# Mutating a nanobody against a cupin protein

The target was a cupin type-2 domain-containing protein.

Target sequence: MKTYSKTKIGNEGRVELHDQLGLTGAEISINQMPAGSNVPFVHAHKNNEEIYGILSGKGKAVIDGDEISLEAGDWLRISPAAKRQFFAGDDSSITYICIQVKENSLEGYTMDDAVAY

Starting nanobody, numbered sequentially along its chain: QVQLQESGGGLVQPGGSLRLSCAASGFTFSDYVFSWVRQAPGEGREWVSGINPDGSLIDYADSVKGRFTIARDNVKNTLYLLMDSLKSDDTAVYYCAKYEGFDDDGFHYPFISWGQGTQVTVSS

In silico complex, binder last:
């Protein structure tokens, strides 16, 4: 049994890494939306916060009624209860990472959890 | 091949009603999320409404909420948009869009395909 896993992302429109890597603390997806497309529903979560990292392209998010422009290099954290919907640009695709973790679950981060040998 | 054919558009006066249909073939219709998207002349695409496979989750853009109703018939493989209280701002080409894939919560995937659209014109 290996202590690590590795995968490579293809040209799929959406890839979820939980199953591919055997993640136990987060769900991570890579999402590629072509120009003019959008997520079909407004949604929120019960417990999980979401973090979005924009890798390339342009788009927007509507979060609790606020329009937020998105471009490569932008990072966004959305609290569980916030209502959100994501859109690619009319003439631009958008590629982003979405990380979903249980809110308030970060314990023993870098400084206190690291062990030197 | 995935085929989506919209119909039911036309010229209508403000306050009028139309029912749009999207006939689907070439795939298992009941497996997929669909939406209606519209594009007015010189404007970008505007998402109108979305519906999940069994119809238990439905959402609308604020601009059409209370006036439009999305529905699907998984036996006839047809998506519908019932449009009431039409306004001049509703003038656009309307497309049905089939979404690629389906995740557990249905919130993160790109468009797969859409048809040629059907023109709706609301004018006095």
């Amino acid at each position: 049994m290996k202590t690590y896993s590795k995968t490579k992302i293809g040209n799929e429109g959406r890839v979820e890494l939980h199953d591919q890597l055997g993640l136990t603390g987060a769900e991570i997806s890579i999402n590629q939306m072509p120009a003019g497309s959008n997520v079909p529903f407004v949604h929120a979560h019960k417990n999980n916060e979401e973090i979005y990292g924009i890798l390339s392209g342009k788009g927007k998010a509507v979060i609790d009624g606020d329009e937020i422009s998105l471009e490569a290099g932008d990072w966004l954290r959305i609290s569980p209860a916030a209502k959100r919907q994501f859109f690619a640009g009319d003439d631009s695709s958008i590629t982003y990472i979405c990380i979903q973790v249980k809110e308030n679950s970060l314990e023993g981060y870098t400084m206190d959890d690291a062990v030197a040998y | 091949q995935v085929q989506l054919q919209e119909s039911g558009g036309g010229l209508v006066q403000p306050g009028g009603s139309l029912r749009l249909s999207c006939a689907a073939s070439g795939f298992t219709f009941s497996d997929y999320v669909f939406s209606w998207v519209r594009q007015a002349p010189g404007e970008g695409r505007e998402w109108v409404s979305g519906i999940n496979p069994d119809g238990s989750l439905i959402d609308y853009a604020d601009s059409v909420k209370g006036r439009f109703t999305i529905a699907r018939d998984n036996v006839k493989n047809t998506l519908y948009l019932l449009m009431d209280s039409l306004k001049s701002d509703d003038t656009a080409v309307y497309y049905c869009a089939k979404y690629e894939g389906f995740d557990d919560d249905g919130f993160h995937y790109p468009f797969i395909s859409w048809g040629q659209g059907t023109q709706v014109t609301v004018s006095s």

All structures and binding effects described here were computed by a structure prediction model, not measured in a laboratory.

## Variant 1

Mutating the nanobody's isoleucine 51 to glutamate and aspartate 59 to tryptophan, both in CDR2, lowered predicted affinity. In the parent, Ile51 grazed the target's Phe41, while Asp59 packed against that ring and hydrogen-bonded to the neighboring Val42 backbone. Tryptophan cannot accept such a bond, a possible cost, although the variant could not be placed reliably.

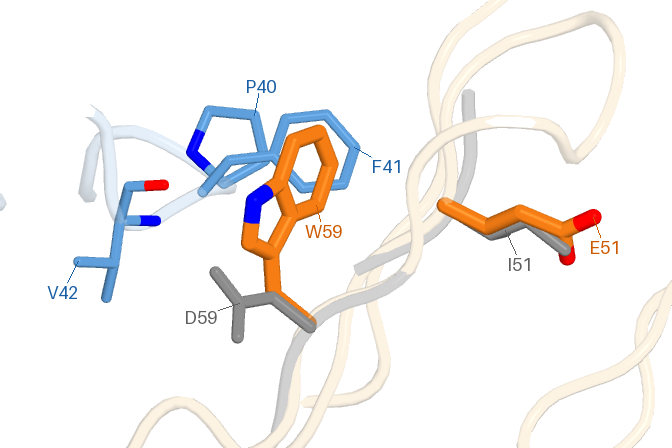
Aspartate 59 to tryptophan and isoleucine 51 to glutamate on the parent's pose, with old side chains gray, new ones orange, and target Pro40, Phe41 and Val42 blue. Throughout, dashed lines are the polar contacts of just the one model drawn; the text counts only contacts that most of the models share.

## Variant 2

Asparagine 52 to tryptophan, paired with aspartate 59 to tryptophan, was predicted to impair binding. Both original CDR2 residues lay against target Phe41. No dependable pose emerged, but two bulky rings may have crowded this target loop.

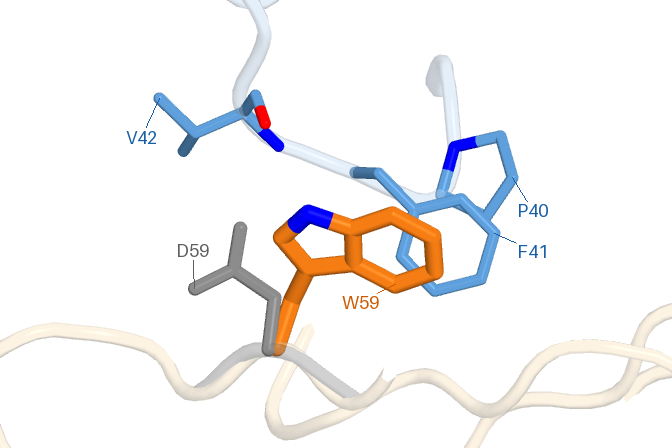
Aspartate 59 to tryptophan on the parent's pose, beside target Pro40, Phe41 and Val42.

## Variant 3

In CDR3, aspartate 103 to serine and aspartate 105 to serine were expected to hurt. Asp103 had formed a salt bridge with target Arg14, despite the nearby negative Glu16, and Asp105 had brushed target His45. The new contacts were uncertain, though neutral serine cannot preserve a salt bridge.

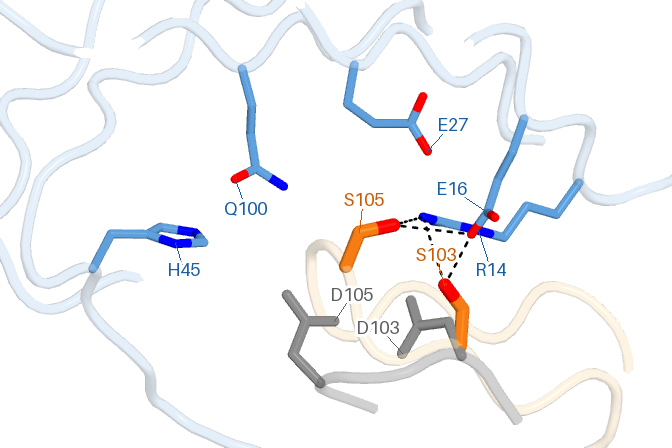
Aspartates 103 and 105 to serine, with target Arg14, Glu16 and His45.

## Variant 4

Glycine 50 to isoleucine with histidine 108 to glutamate was predicted to be deleterious. Gly50 in CDR2 had skimmed target Pro40 and Phe41. His108 in CDR3 had rested against target Arg14 and Tyr52 and hydrogen-bonded to target Tyr52 and Tyr96. Without a trustworthy pose, added bulk and a lost ring both remained possible causes.

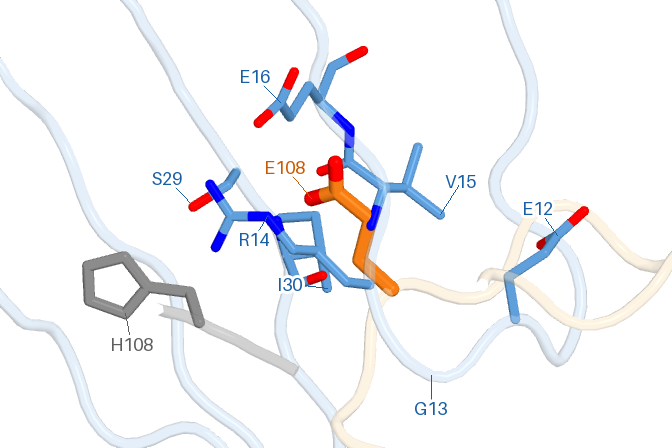
Histidine 108 to glutamate on the parent's pose, near target Gly13, Arg14 and Glu16.

## Variant 5

With glycine 106 to aspartate and phenylalanine 111 to isoleucine, both in CDR3, predicted affinity was higher. Gly106 had only grazed target Pro40 and Phe41, whereas Asp106 formed a salt bridge with target Arg14, albeit near Glu16. Phe111 had hardly reached target Pro34, whereas Ile111 packed against target Ser37 and hydrogen-bonded to it through its own backbone.

Elsewhere, the nanobody's His108 gained packing with target Asn31, while its Asp59 and Pro110 lost packing with target Phe41 and Gly13, respectively. The new attachments apparently outweighed these losses, and this variant became the parent.

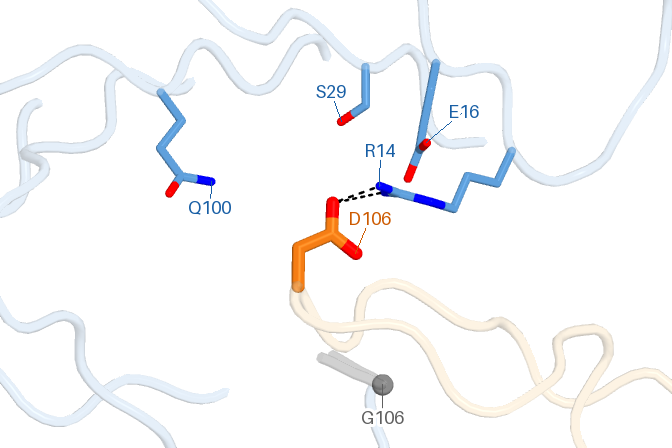
Glycine 106 to aspartate, with the earlier nanobody laid onto the variant's pose, near target Arg14 and Glu16.

## Variant 6

Glycine 50 to phenylalanine and proline 110 to tyrosine gave much lower predicted affinity. Gly50 had sat at the edge of target Pro40 and Phe41, and Pro110 in CDR3 against target Met33 and Pro34. Either site may have lacked room for an aromatic ring, but the modelled complex was too uncertain to tell.

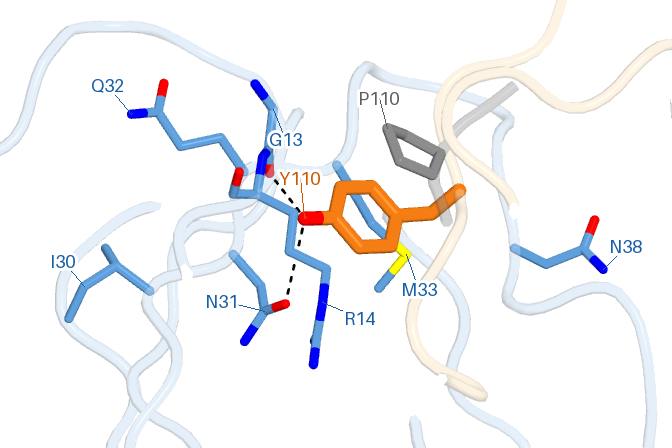
Proline 110 to tyrosine, with target Gly13, Asn31 and Met33.

## Variant 7

Glycine 55 to serine in CDR2 and aspartate 103 to serine were predicted to be neutral and were not kept. Neither position held a stable contact in the parent, and afterward Ser103 merely brushed target Glu16. With Asp106 now pairing with target Arg14, the charge at 103 was probably dispensable.

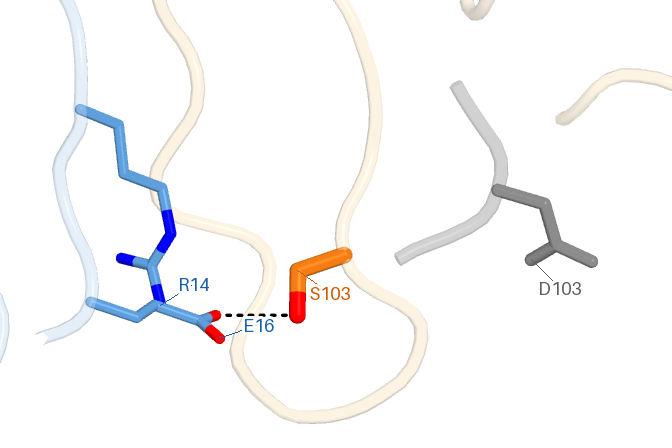
Aspartate 103 to serine, with the parent laid onto the variant's pose, near target Arg14 and Glu16.

## Variant 8

Histidine 108 to tyrosine and proline 110 to methionine left predicted affinity about the same. Tyr108 still packed against target Arg14 and Asn31, but exchanged hydrogen bonds to target Tyr52 and Tyr96 for bonds to the target backbone at Gly13 and Gln32. Met110 retained target Pro34 and traded Met33 for Gly13. Gains and losses seemed to balance, and the parent was retained.

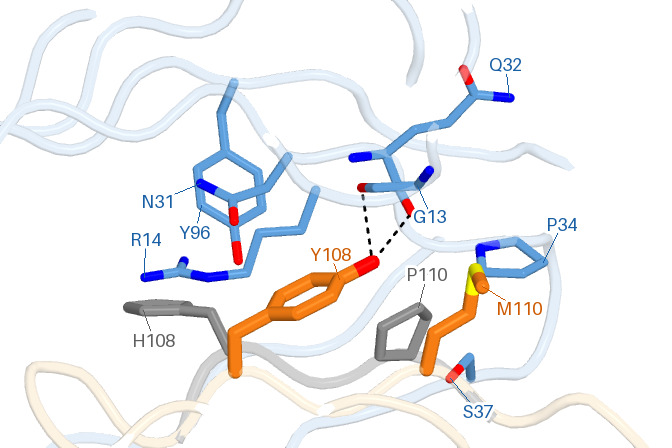
Histidine 108 to tyrosine and proline 110 to methionine, with target Gly13, Arg14, Asn31, Gln32 and Pro34.

## Variant 9

Combining isoleucine 51 to tryptophan with histidine 108 to tyrosine was expected to hurt badly. No reliable pose was found. Tyr108 had been tolerated alongside Met110, so suspicion fell on Trp51, which may have distorted CDR2 where isoleucine had only grazed target Phe41. Alternatively, Tyr108 may have needed Met110.

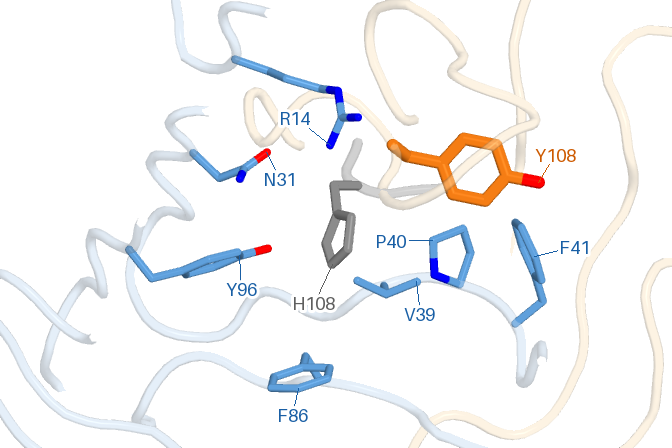
Histidine 108 to tyrosine, with target Arg14, Asn31, Pro40 and Tyr96.

## Variant 10

Glycine 50 to phenylalanine plus aspartate 104 to tryptophan was predicted to be strongly deleterious. Removing Asp104 from CDR3 might have eased repulsion from target Glu16, but no net benefit appeared, and the pose was unresolved. Every variant enlarging Gly50 had fared worse, suggesting limited space beside target Pro40 and Phe41.

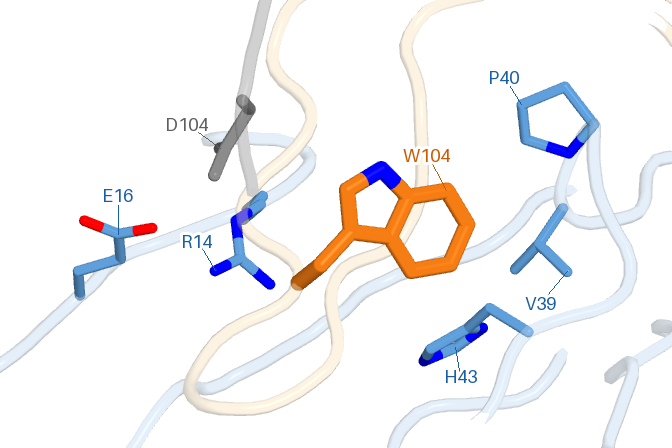
Aspartate 104 to tryptophan on the parent's pose, near target Arg14, Glu16 and His43.

## Variant 11

Glycine 55 to serine with isoleucine 112 to serine made little difference to predicted binding. Neither the CDR2 nor the CDR3 site engaged the target consistently, before or after, which probably explained the tolerance. The nanobody's Tyr99 gained a hydrogen bond to target Asn38 without evident benefit, and the parent stayed.

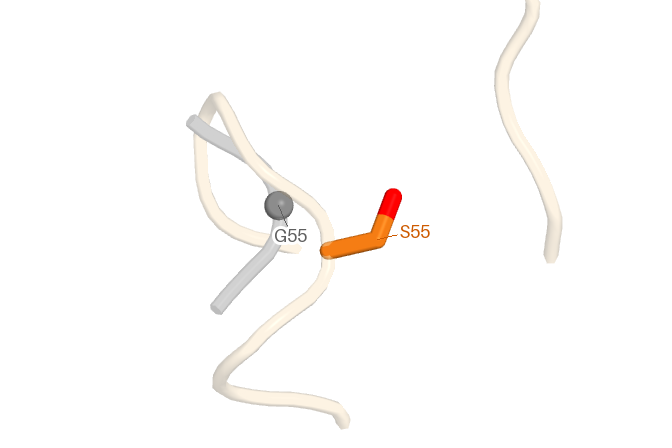
Glycine 55 to serine, with no target residue near enough to draw.

## Variant 12

After isoleucine 58 to arginine and tyrosine 99 to glutamate, predicted affinity was far lower. Ile58 in CDR2 had scarcely met target Phe41, but Tyr99 in CDR3 had packed against target Pro40 and hydrogen-bonded to the Asn38 backbone. Aromatic rings stack well on proline, so losing this one was a plausible cause, though no credible pose confirmed it.

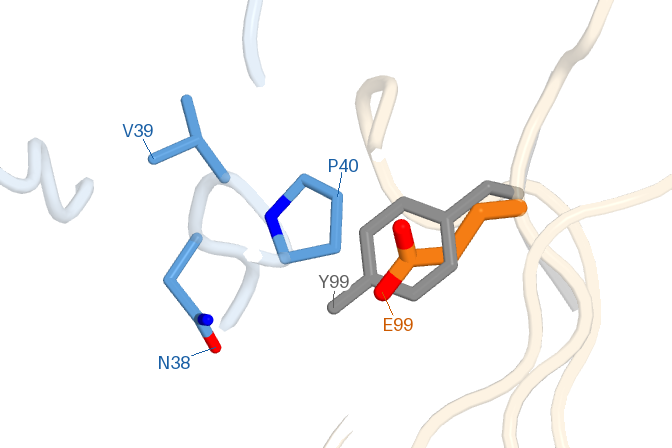
Tyrosine 99 to glutamate on the parent's pose, beside target Asn38, Val39 and Pro40.

## Variant 13

Aspartate 104 to glycine and aspartate 106 to glycine were predicted to impair binding. Neither glycine held a target contact, and the nanobody's Tyr109 shifted from target Pro40 to Arg14. Two charges near target Glu16 disappeared, but the nanobody's Asp105 approached it instead. Losing Asp106's salt bridge to Arg14, perhaps with a floppier CDR3, could explain the decline.

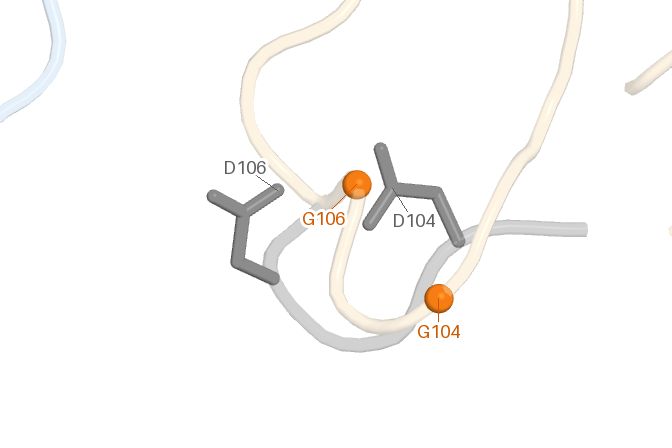
Aspartates 104 and 106 to glycine, with the parent laid onto the variant's pose and no target residue near enough to draw.

## Variant 14

Leucine 57 to isoleucine and isoleucine 111 to valine lowered predicted affinity. Leu57 in CDR2 had leaned on target Phe41, and Ile111 on target Ser37. Exact side-chain shape may have mattered, but with the pose uncertain, contacts could not explain the cost of such conservative mutations.

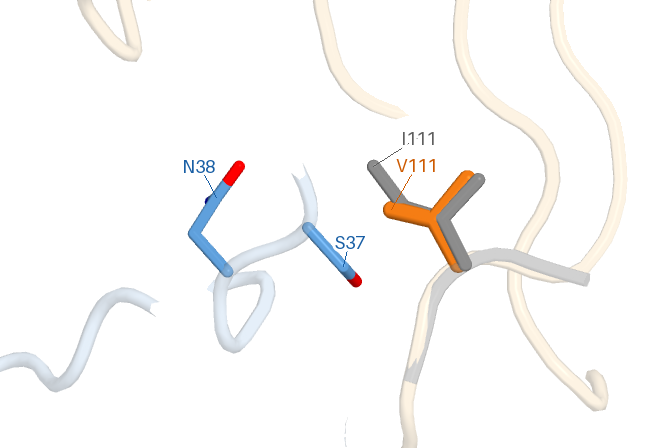
Isoleucine 111 to valine, with target Ser37 and Asn38.

## Variant 15

Phenylalanine 107 to tyrosine and tyrosine 109 to glutamate, both in CDR3, were expected to hurt. Tyr107 kept the packing with target His43 but lost Phe41. Where Tyr109 had rested on target Pro40, Glu109 made only glancing contacts there and with target Arg14, Asn38 and Val39. A carboxylate that formed no salt bridge seemed a poor substitute for a ring.

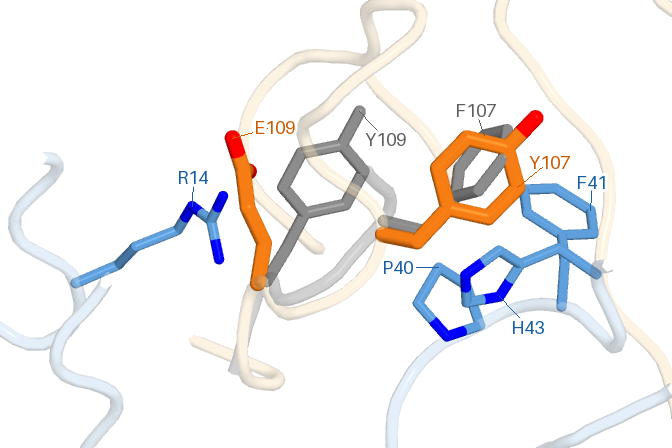
Phenylalanine 107 to tyrosine and tyrosine 109 to glutamate, with target Arg14, Pro40, Phe41 and His43.

## Variant 16

Aspartate 59 to leucine with histidine 108 to methionine was predicted to impair binding severely. Asp59 had hydrogen-bonded to the target's Val42 backbone, and His108 to its Tyr52 and Tyr96. The variant could not be positioned with confidence, but these nonpolar replacements probably gave up the bonds without adequate packing in return.

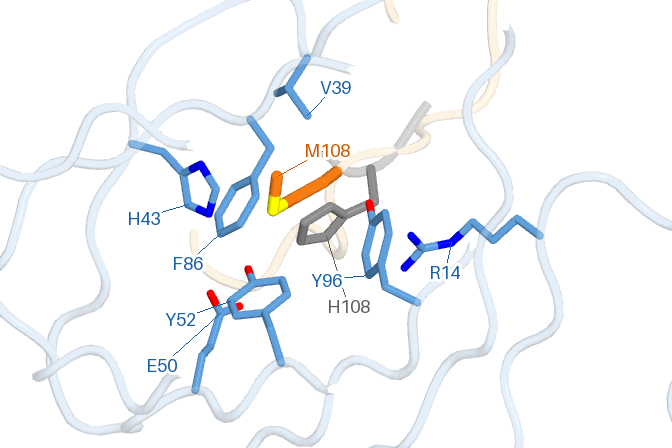
Histidine 108 to methionine, with target Arg14, Tyr52 and Tyr96.

## Variant 17

Histidine 108 to phenylalanine with proline 110 to isoleucine was predicted to improve binding greatly. Phe108 lost histidine's contacts with target Tyr52 and Tyr96, kept target Arg14 and Asn31, and reached Met33. Ile110, like proline, packed against target Met33 and Pro34. Two hydrophobic side chains meeting at methionine may have more than repaid the lost hydrogen bonds, though neither mutation was tested alone.

Elsewhere in the nanobody, Phe102 gained packing with target Gly13, Asp59 regained target Phe41 as Phe107 lost it, and Asp106 no longer lay near target Glu16. Both mutations were kept.

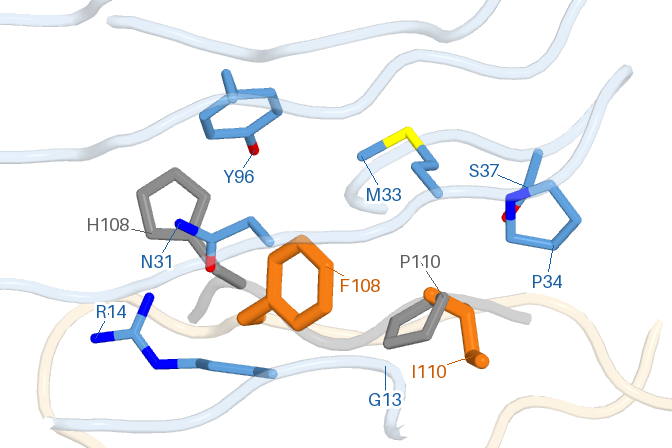
Histidine 108 to phenylalanine and proline 110 to isoleucine, with target Arg14, Asn31, Met33 and Pro34.

## What the target wants from a binder

Variant 17 was the best design, carrying Asp106, Phe108, Ile110 and Ile111. Its predicted affinity was far higher than the starting nanobody's, and its interface was modelled with moderate confidence.

Final sequence: QVQLQESGGGLVQPGGSLRLSCAASGFTFSDYVFSWVRQAPGEGREWVSGINPDGSLIDYADSVKGRFTIARDNVKNTLYLLMDSLKSDDTAVYYCAKYEGFDDDDFFYIIISWGQGTQVTVSS

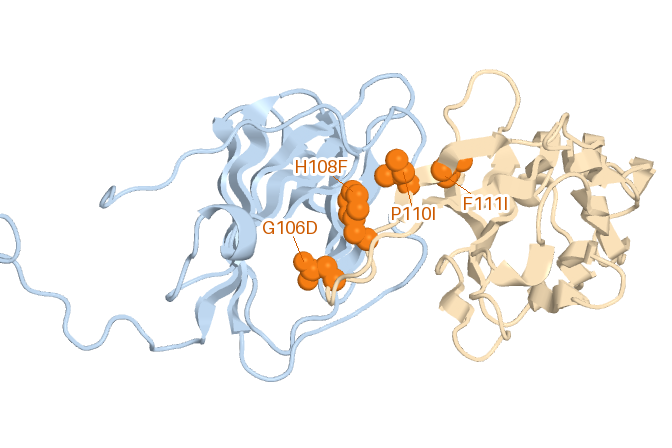
The final complex, with the target pale blue, the nanobody pale orange and the mutated side chains as orange spheres.

The predictions favored aromatic and aliphatic cover for the target's Pro40 and Phe41 loop, supplied by the nanobody's Val33, Trp47, Leu57, Tyr99 and Tyr109. Hydrogen bonds flanked this patch, from the nanobody's Asp59, Tyr99 and Ile111 backbone to target Val42, Asn38 and Ser37, respectively. On the target's strands, they favored acidic partners for Arg14, finally the nanobody's Asp104 and Asp106, and hydrophobic partners for Met33, its Phe108 and Ile110.

They disfavored variants that added bulk at nanobody positions 50 to 52, replaced Asp59 with a hydrophobic residue, put glutamate at 99, 108 or 109, or removed the aspartate paired with target Arg14. Because mutations came in pairs, each of these preferences remains an inference.